Substitutions at the interface of a minibinder with an Rrf2 family regulator

The starting design is a 63-residue minibinder whose four helices lie against helices and loops of its target, an Rrf2 family transcriptional regulator from Candidatus Falkowbacteria. Every structure and binding outcome described here is computed, not measured.

Target sequence: MFQISAKTDYGLLIMLELARHTDQVVPLSPLAKRLKVSSPYLSQIANHLQKAGLIISREGSGGGYTLARPASKIEVMSVLEALSGEMKVRCTHSGGACPHFRDCGLKSAWPILIDDIKLSLSKRTLSSLLKQTI

Starting binder sequence: SNFFDFSFIPRRLFFEELAKNPRFRRLLKERGVEEFIRILRRVSSSKSFYDFLSREMRKRFGN

Structure prediction before any mutation:
Amino acid sequence: MFQISAKTDYGLLIMLELARHTDQVVPLSPLAKRLKVSSPYLSQIANHLQKAGLIISREGSGGGYTLARPASKIEVMSVLEALSGEMKVRCTHSGGACPHFRDCGLKSAWPILIDDIKLSLSKRTLSSLLKQTI
Amino acid sequence: SNFFDFSFIPRRLFFEELAKNPRFRRLLKERGVEEFIRILRRVSSSKSFYDFLSREMRKRFGN
Repeated sequence: MFQISAKTDYGLLIMLELARHTDQVVPLSPLAKRLKVSSPYLSQIANHLQKAGLIISREGSGGGYTLARPASKIEVMSVLEALSGEMKVRCTHSGGACPHFRDCGLKSAWPILIDDIKLSLSKRTLSSLLKQTI
Repeated sequence: SNFFDFSFIPRRLFFEELAKNPRFRRLLKERGVEEFIRILRRVSSSKSFYDFLSREMRKRFGN
């Protein structure tokens, strides 16, 4: 159950696509074609981002989306949370209910590392991520 | 939530943040990369995530 949600990946890709085209209304159909997924599927993900206040639906030029605010003002963590909720580690969050708890040599280290990563990501903006190759 | 549940963080983004983390780098110096990977193998429920993470860790920190 260590899966990175496809929804989260595509949601982040939508946000990066909008950030690349500052001040333009961006349709999702070309991105959907590039990713070999249906346009309705990407629109469904875009609806989640819109409800979180991260993007705005726009009319004109066949329709599309823009960022709700500058990419420098959008935290990466906000995008991730809009699509998947709070990031959690089962080892300690479930009170040790992890099936590997007894023999896991990482049980004390993982929660600390995950909190460190959450803090680091909370300082990242969409613009800073755009300059980094993923 | 699931065990080691990173369902809303892309694997690459997670790895890059982890790899630069000073606490993680100290852990690797103290335990060694291969011991860390061995533990991951025992506790991971996703072969593809384990394969990704172990490969990237060996590339970045292994010999």

In the binder's first helix, Leu13, Phe14 and Leu18 cover a hydrophobic stretch formed by target Leu113, Ile114, Ile117 and Leu121, while binder Glu17 pairs with target Arg124. The second helix offers Arg23 to target Asp116, the third rests on target Leu106 and Trp110, and the fourth reaches target Phe2. All substitutions are in the binder, and each mutant is made from the running best, initially this design.

Against the running best, the p.Phe3Pro/p.Glu17Arg mutant loses on predicted affinity. Binder Phe3 has no stable contact, but Glu17 lies against target Ile117 and Leu121, hydrogen-bonds to Ser120 and forms a salt bridge with Arg124. An arginine here would plausibly repel target Arg124, although the mutant cannot be placed reliably enough to show this.

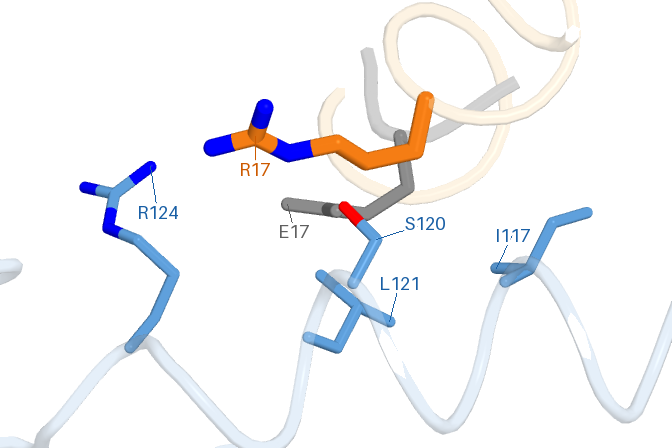
The p.Glu17Arg substitution, with the old side chain gray, the new one orange, and target Ile117, Ser120, Leu121 and Arg124 blue. Dashes in these pictures mark polar contacts in a single prediction; the text counts only contacts that most of the models share.

Modelling suggests that p.Phe8Met/p.Arg11Glu/p.Glu17Val leaves the binder holding the target less tightly. Again no dependable pose emerges. Binder Phe8 and Arg11 have little contact to lose, so suspicion falls on Val17, which cannot reproduce glutamate's polar bonds.

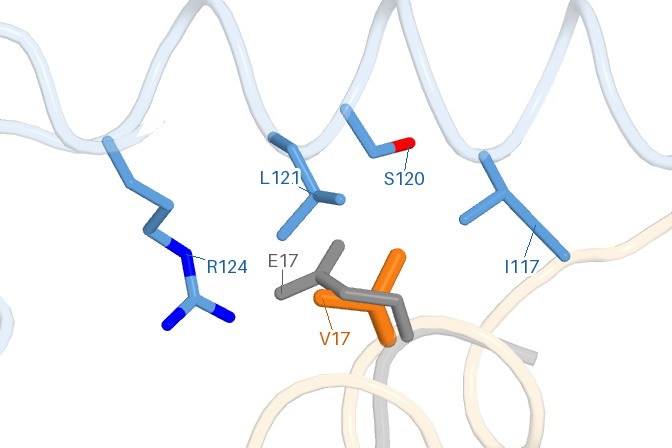
The p.Glu17Val substitution beside target Ile117, Ser120, Leu121 and Arg124.

Tighter binding is computed for p.Phe6Pro/p.Arg31Met, which becomes the running best. Binder position 31 exchanges a hydrogen bond to the backbone of target Gly105 for hydrophobic contact with Leu106. Position 6 has no steady partner before or after, though proline may stiffen its loop. Either effect could offset the contacts lost by binder Leu40 and Phe49.

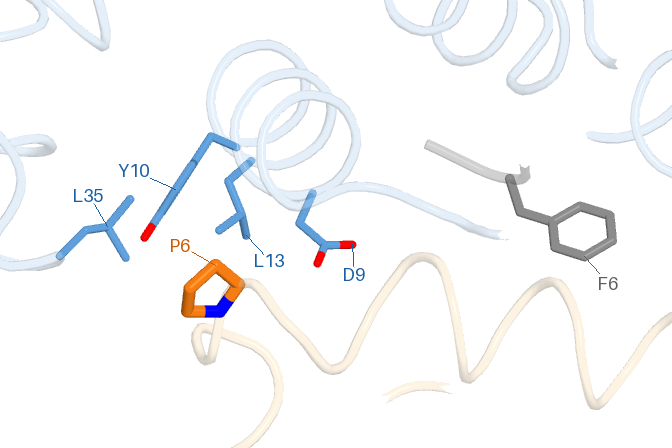
The p.Phe6Pro substitution, with the old binder laid onto the new pose, near target Asp9, Tyr10, Leu13 and Leu35.

The p.Phe4Asn/p.Ser45Gly mutant roughly ties with the running best on predicted affinity and is not kept. Both loop positions only graze the target before and after, which may explain the indifference, although binder Phe3 gains contact with target Leu13.

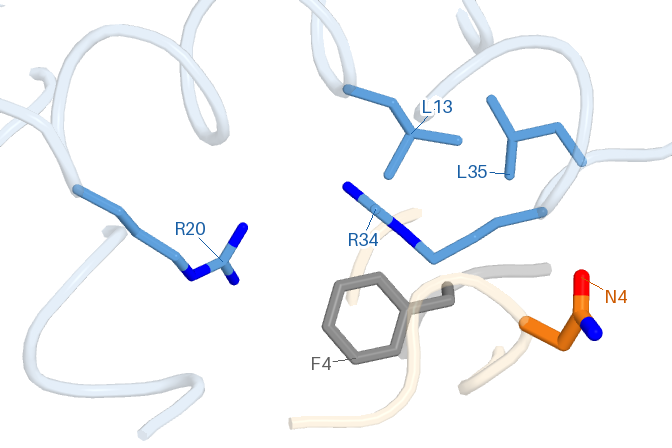
The p.Phe4Asn substitution near target Leu13, Arg20, Arg34 and Leu35.

With p.Pro10Gly/p.Phe49Val, the binder is expected to hold about as tightly, and the running best stands. Binder Pro10 rests on target Ile4, Thr8, Asp9 and Leu12, whereas Gly10 makes a backbone hydrogen bond to target Asp9 in a shifted pose. Binder position 49 loses its faint contact with target Phe2 and Gln3, so gains and losses may cancel.

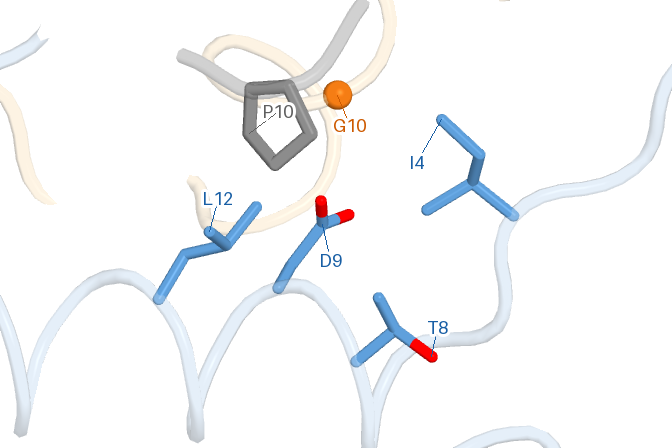
The p.Pro10Gly substitution beside target Ile4, Thr8, Asp9 and Leu12.

For p.Pro10Gly/p.Leu28Val, the computation gives tighter binding, and both substitutions are carried forward. Binder Gly10 again bonds to target Asp9 and the pose shifts, now bringing binder Ile9 onto target Leu12 and Leu13, and binder Pro6 onto the latter. Binder Met31 and Arg42 lose contacts, and position 28 has no lasting contact either way. The difference from the preceding mutant could reflect retaining Phe49 or introducing Val28.

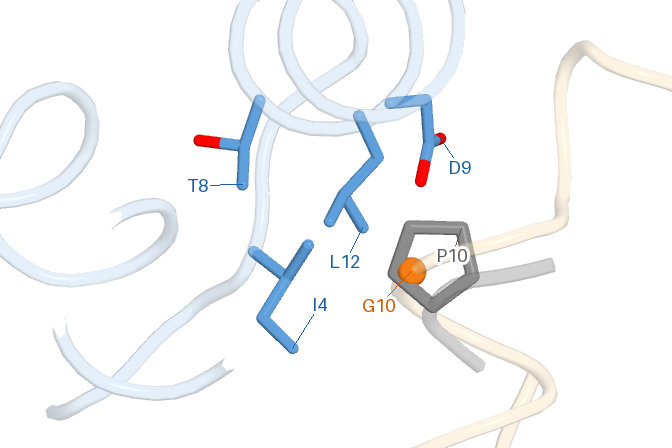
The p.Pro10Gly substitution in this mutant, with target Ile4, Thr8, Asp9 and Leu12.

Against the new running best, p.Phe3Leu/p.Phe36Tyr loses on modelled affinity. Binder Phe36 sits on target Trp110 and Leu113; tyrosine keeps the former but trades the latter for Leu106, and binder Leu40 leaves target Trp110. A hydroxyl may suit this nonpolar patch poorly, though binder position 3 also loses a glancing contact.

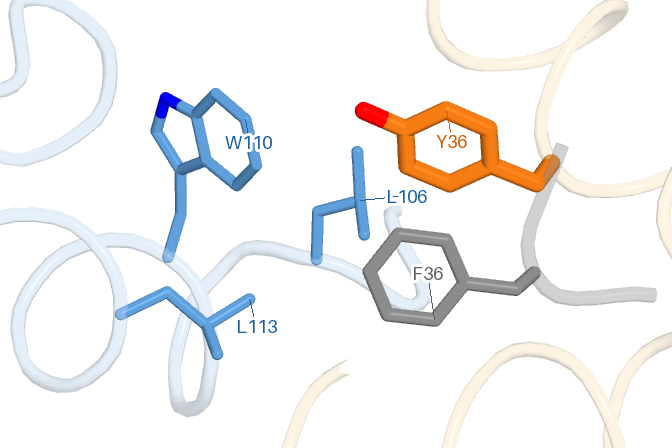
The p.Phe36Tyr substitution among target Leu106, Trp110 and Leu113.

The p.Ser7Arg/p.Leu53Phe mutant is predicted to bind about as tightly and is set aside. Binder Arg7 brushes more of the target than serine without settling on it, and position 53 loses contact with target Trp110. A new salt bridge from binder Arg42 to target Asp103 may compensate.

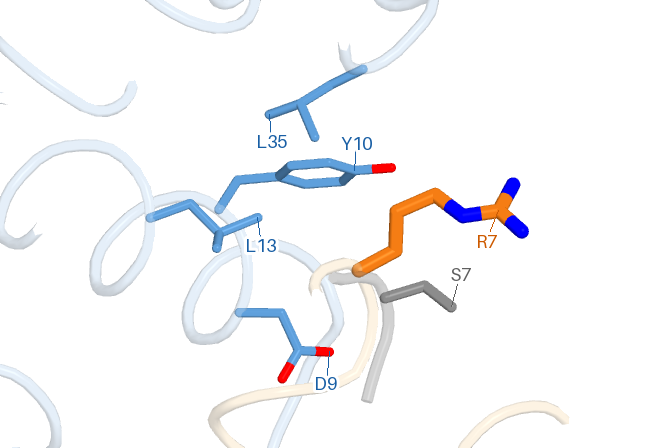
The p.Ser7Arg substitution near target Asp9, Tyr10, Leu13 and Leu35.

Far weaker binding is computed for p.Glu17Ser/p.Leu40Asp/p.Tyr50Gln. Binder Ser17 retains only target Ile117, losing glutamate's polar bonds. Binder Asp40 meets target Met1 instead of Trp110, and binder Gln50 abandons tyrosine's contacts with target Met1, Phe2 and Trp110. A broken salt bridge and a charge beside a hydrophobic surface are both plausible costs, but their shares cannot be separated.

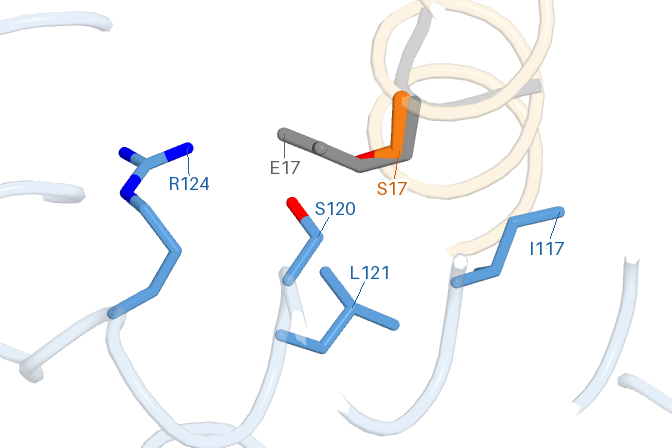
The p.Glu17Ser substitution beside target Ile117, Ser120, Leu121 and Arg124.

The p.Pro6Lys/p.Glu35Tyr/p.Phe49Leu mutant falls behind the running best on predicted affinity. Binder Tyr35 gains contact with target Leu106, but binder Lys6 loses proline's close fit against target Leu13 and Leu35. Binder Leu49 no longer covers target Phe2, Gln3 and Ile4, suggesting that this segment favors a broad aromatic ring.

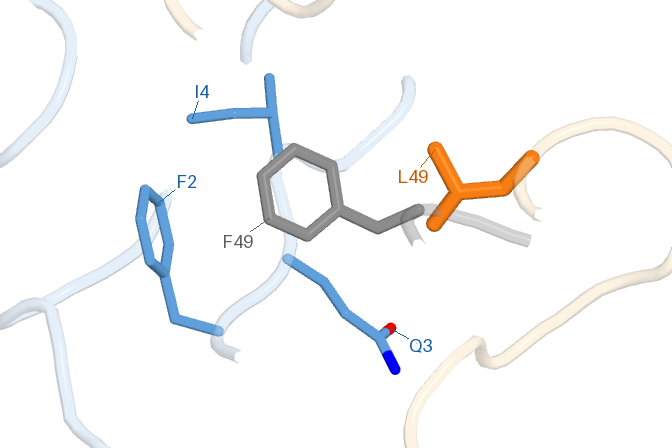
The p.Phe49Leu substitution beside target Phe2, Gln3 and Ile4.

In the model, p.Arg42Lys/p.Tyr50Phe leaves binding about as tight, and neither substitution is kept. Binder Lys42 makes a backbone hydrogen bond to target His100, which arginine only skims. Binder Phe50 loses tyrosine's contacts with target Met1 and Trp110 and its hydrogen bond to the Phe2 backbone, so these appear dispensable or compensated.

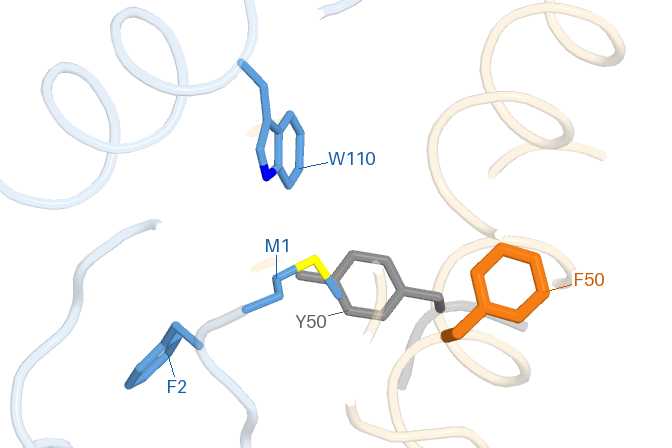
The p.Tyr50Phe substitution beside target Met1, Phe2 and Trp110.

Computed binding is essentially unaltered by p.Phe4Thr/p.Ile39Leu, and the running best stands. Binder position 4 releases target Thr133, while position 39, previously without a steady partner, reaches target Leu106. The exchange seems about even.

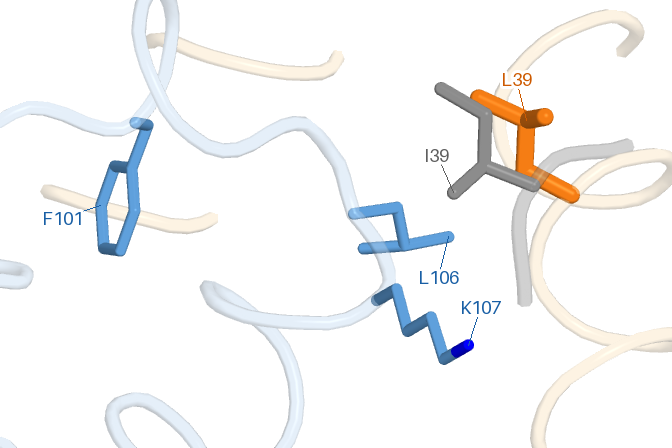
The p.Ile39Leu substitution near target Phe101, Leu106 and Lys107.

Against the running best, p.Val43Ile/p.Ser45Gly/p.Asp51Glu wins on predicted affinity and takes its place. Binder Ile43, one carbon larger than valine, keeps target Met1 and His100 and adds Cys104. Binder Met31 regains target Leu106, and binder Arg42 regains its backbone hydrogen bond to target His100. Neither Gly45 nor Glu51 engages the target steadily, so better filling at position 43 is the simplest explanation, though it is not isolated.

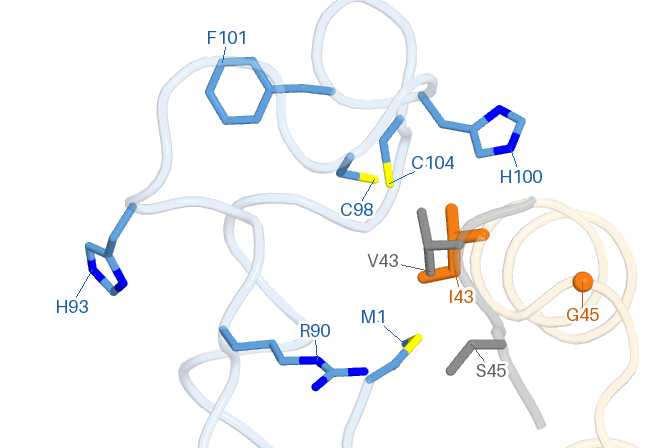
The p.Val43Ile/p.Ser45Gly substitutions with target Met1, Arg90, His93, Cys98, His100, Phe101 and Cys104.

With p.Ile9Leu/p.Ile39Met, the binder is expected to hold less tightly. Binder Met39 retains isoleucine's contacts with target Gly105 and Leu106. Binder Leu9 keeps target Leu12 and bonds through its backbone to Asp9, but trades target Leu13 for Leu129. Binder Arg11, Leu13 and Met31 also lose contacts while others form, hinting that side-chain shape matters even when hydrophobicity is conserved.

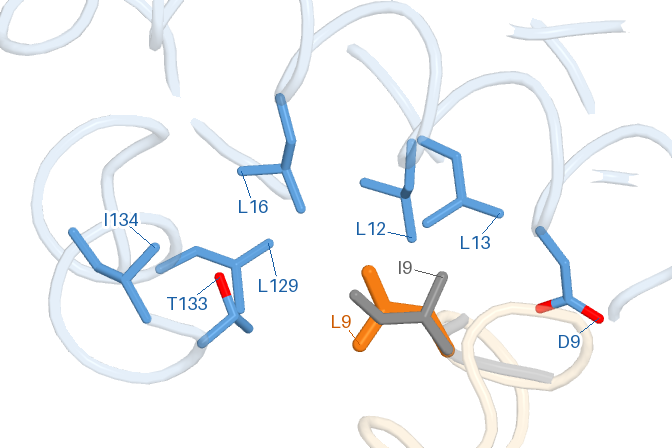
The p.Ile9Leu substitution among target Asp9, Leu12, Leu13, Leu16 and Leu129.

On the present running best, p.Arg42Lys/p.Tyr50Phe again gives nearly unaltered computed binding and is not adopted. Binder Lys42 stays against target His100 but loses the hydrogen bond to it and the salt bridge with Asp103. Binder Phe50 keeps only target Met1. The contacts do not explain why these losses cost so little.

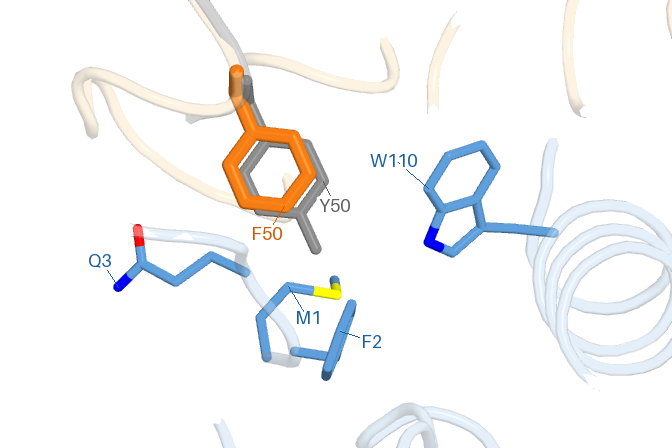
The p.Tyr50Phe substitution with target Met1, Phe2, Gln3 and Trp110.

The p.Ser7Gly/p.Lys47Arg/p.Phe49Gln mutant loses heavily to the running best on predicted affinity. Binder Gly7 exchanges contact with target Tyr10 for a backbone hydrogen bond to Asp9, and binder position 47 loses only a faint contact. Binder Gln49 keeps target Gln3 and bonds to the Phe2 backbone, but no longer covers Phe2 and Ile4. Binder Arg11 also loosens from target Ile4 and Asp9. The new hydrogen bonds apparently cannot replace what is lost.

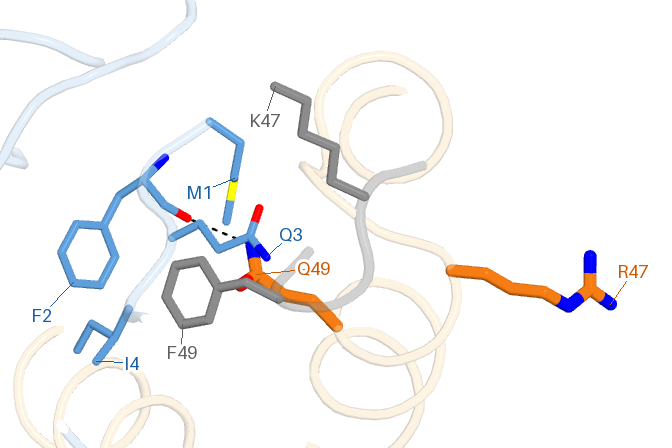
The p.Lys47Arg/p.Phe49Gln substitutions beside target Met1, Phe2, Gln3 and Ile4.

Modelling suggests that p.Ile9Val/p.Phe36Tyr/p.Leu53Phe leaves the binder holding far less tightly. Binder Val9 keeps isoleucine's partners, and position 53 has no stable contact either way. Binder Tyr36, however, retains target Leu106 while losing Trp110 and Leu113, and binder Leu40 again leaves target Trp110. This recurrence implicates the tyrosine without isolating it.

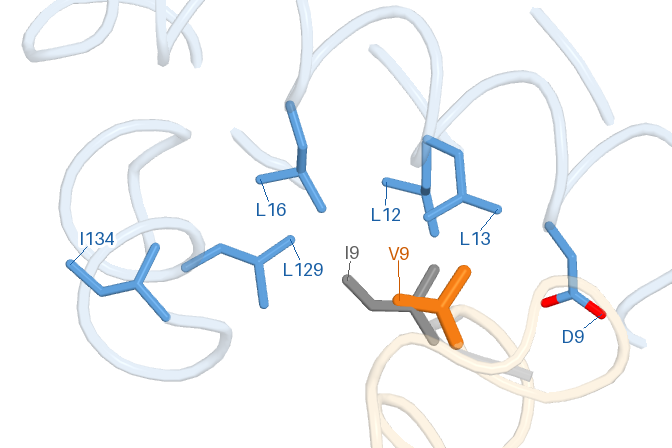
The p.Ile9Val substitution among target Asp9, Leu12, Leu13, Leu16 and Leu129.

The best design overall carries p.Phe6Pro/p.Pro10Gly/p.Leu28Val/p.Arg31Met/p.Val43Ile/p.Ser45Gly/p.Asp51Glu. It is predicted to bind far better than the starting design, with a confidently modelled interface.

Final binder sequence: SNFFDPSFIGRRLFFEELAKNPRFRRLVKEMGVEEFIRILRRISGSKSFYEFLSREMRKRFGN

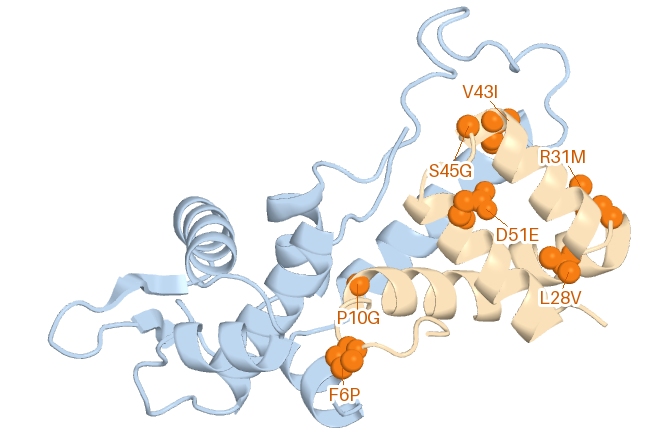
The whole final complex, with the target pale blue, the binder pale orange and side chains that differ from the start as orange spheres.

The predictions favor a hydrophobic binder face edged with complementary charges. Binder Leu13, Phe14, Leu18 and Phe24 cover the target helix from Leu113 to Leu121, while binder Met31, Phe36, Ile39 and Leu40 gather around target Leu106 and Trp110. At the edges, acidic binder Glu17 meets target Arg124, and basic binder Arg11 and Arg23 meet target Asp9 and Asp116, respectively. The favored design also places a branched Ile9 and a small Gly10 beside target Asp9, Ile43 against target His100 and Cys104, and an aromatic Phe49 over the target's amino terminus. Binder positions 4, 42 and 50 appear to tolerate some change, the latter two conservatively.

Because the substitutions come in groups, the cautions remain inferences. The predictions disfavor removing the acid at binder position 17, adding a hydroxyl at 36, introducing a charge at 40, giving up the ring at 49, or loosening binder Arg11 from target Asp9.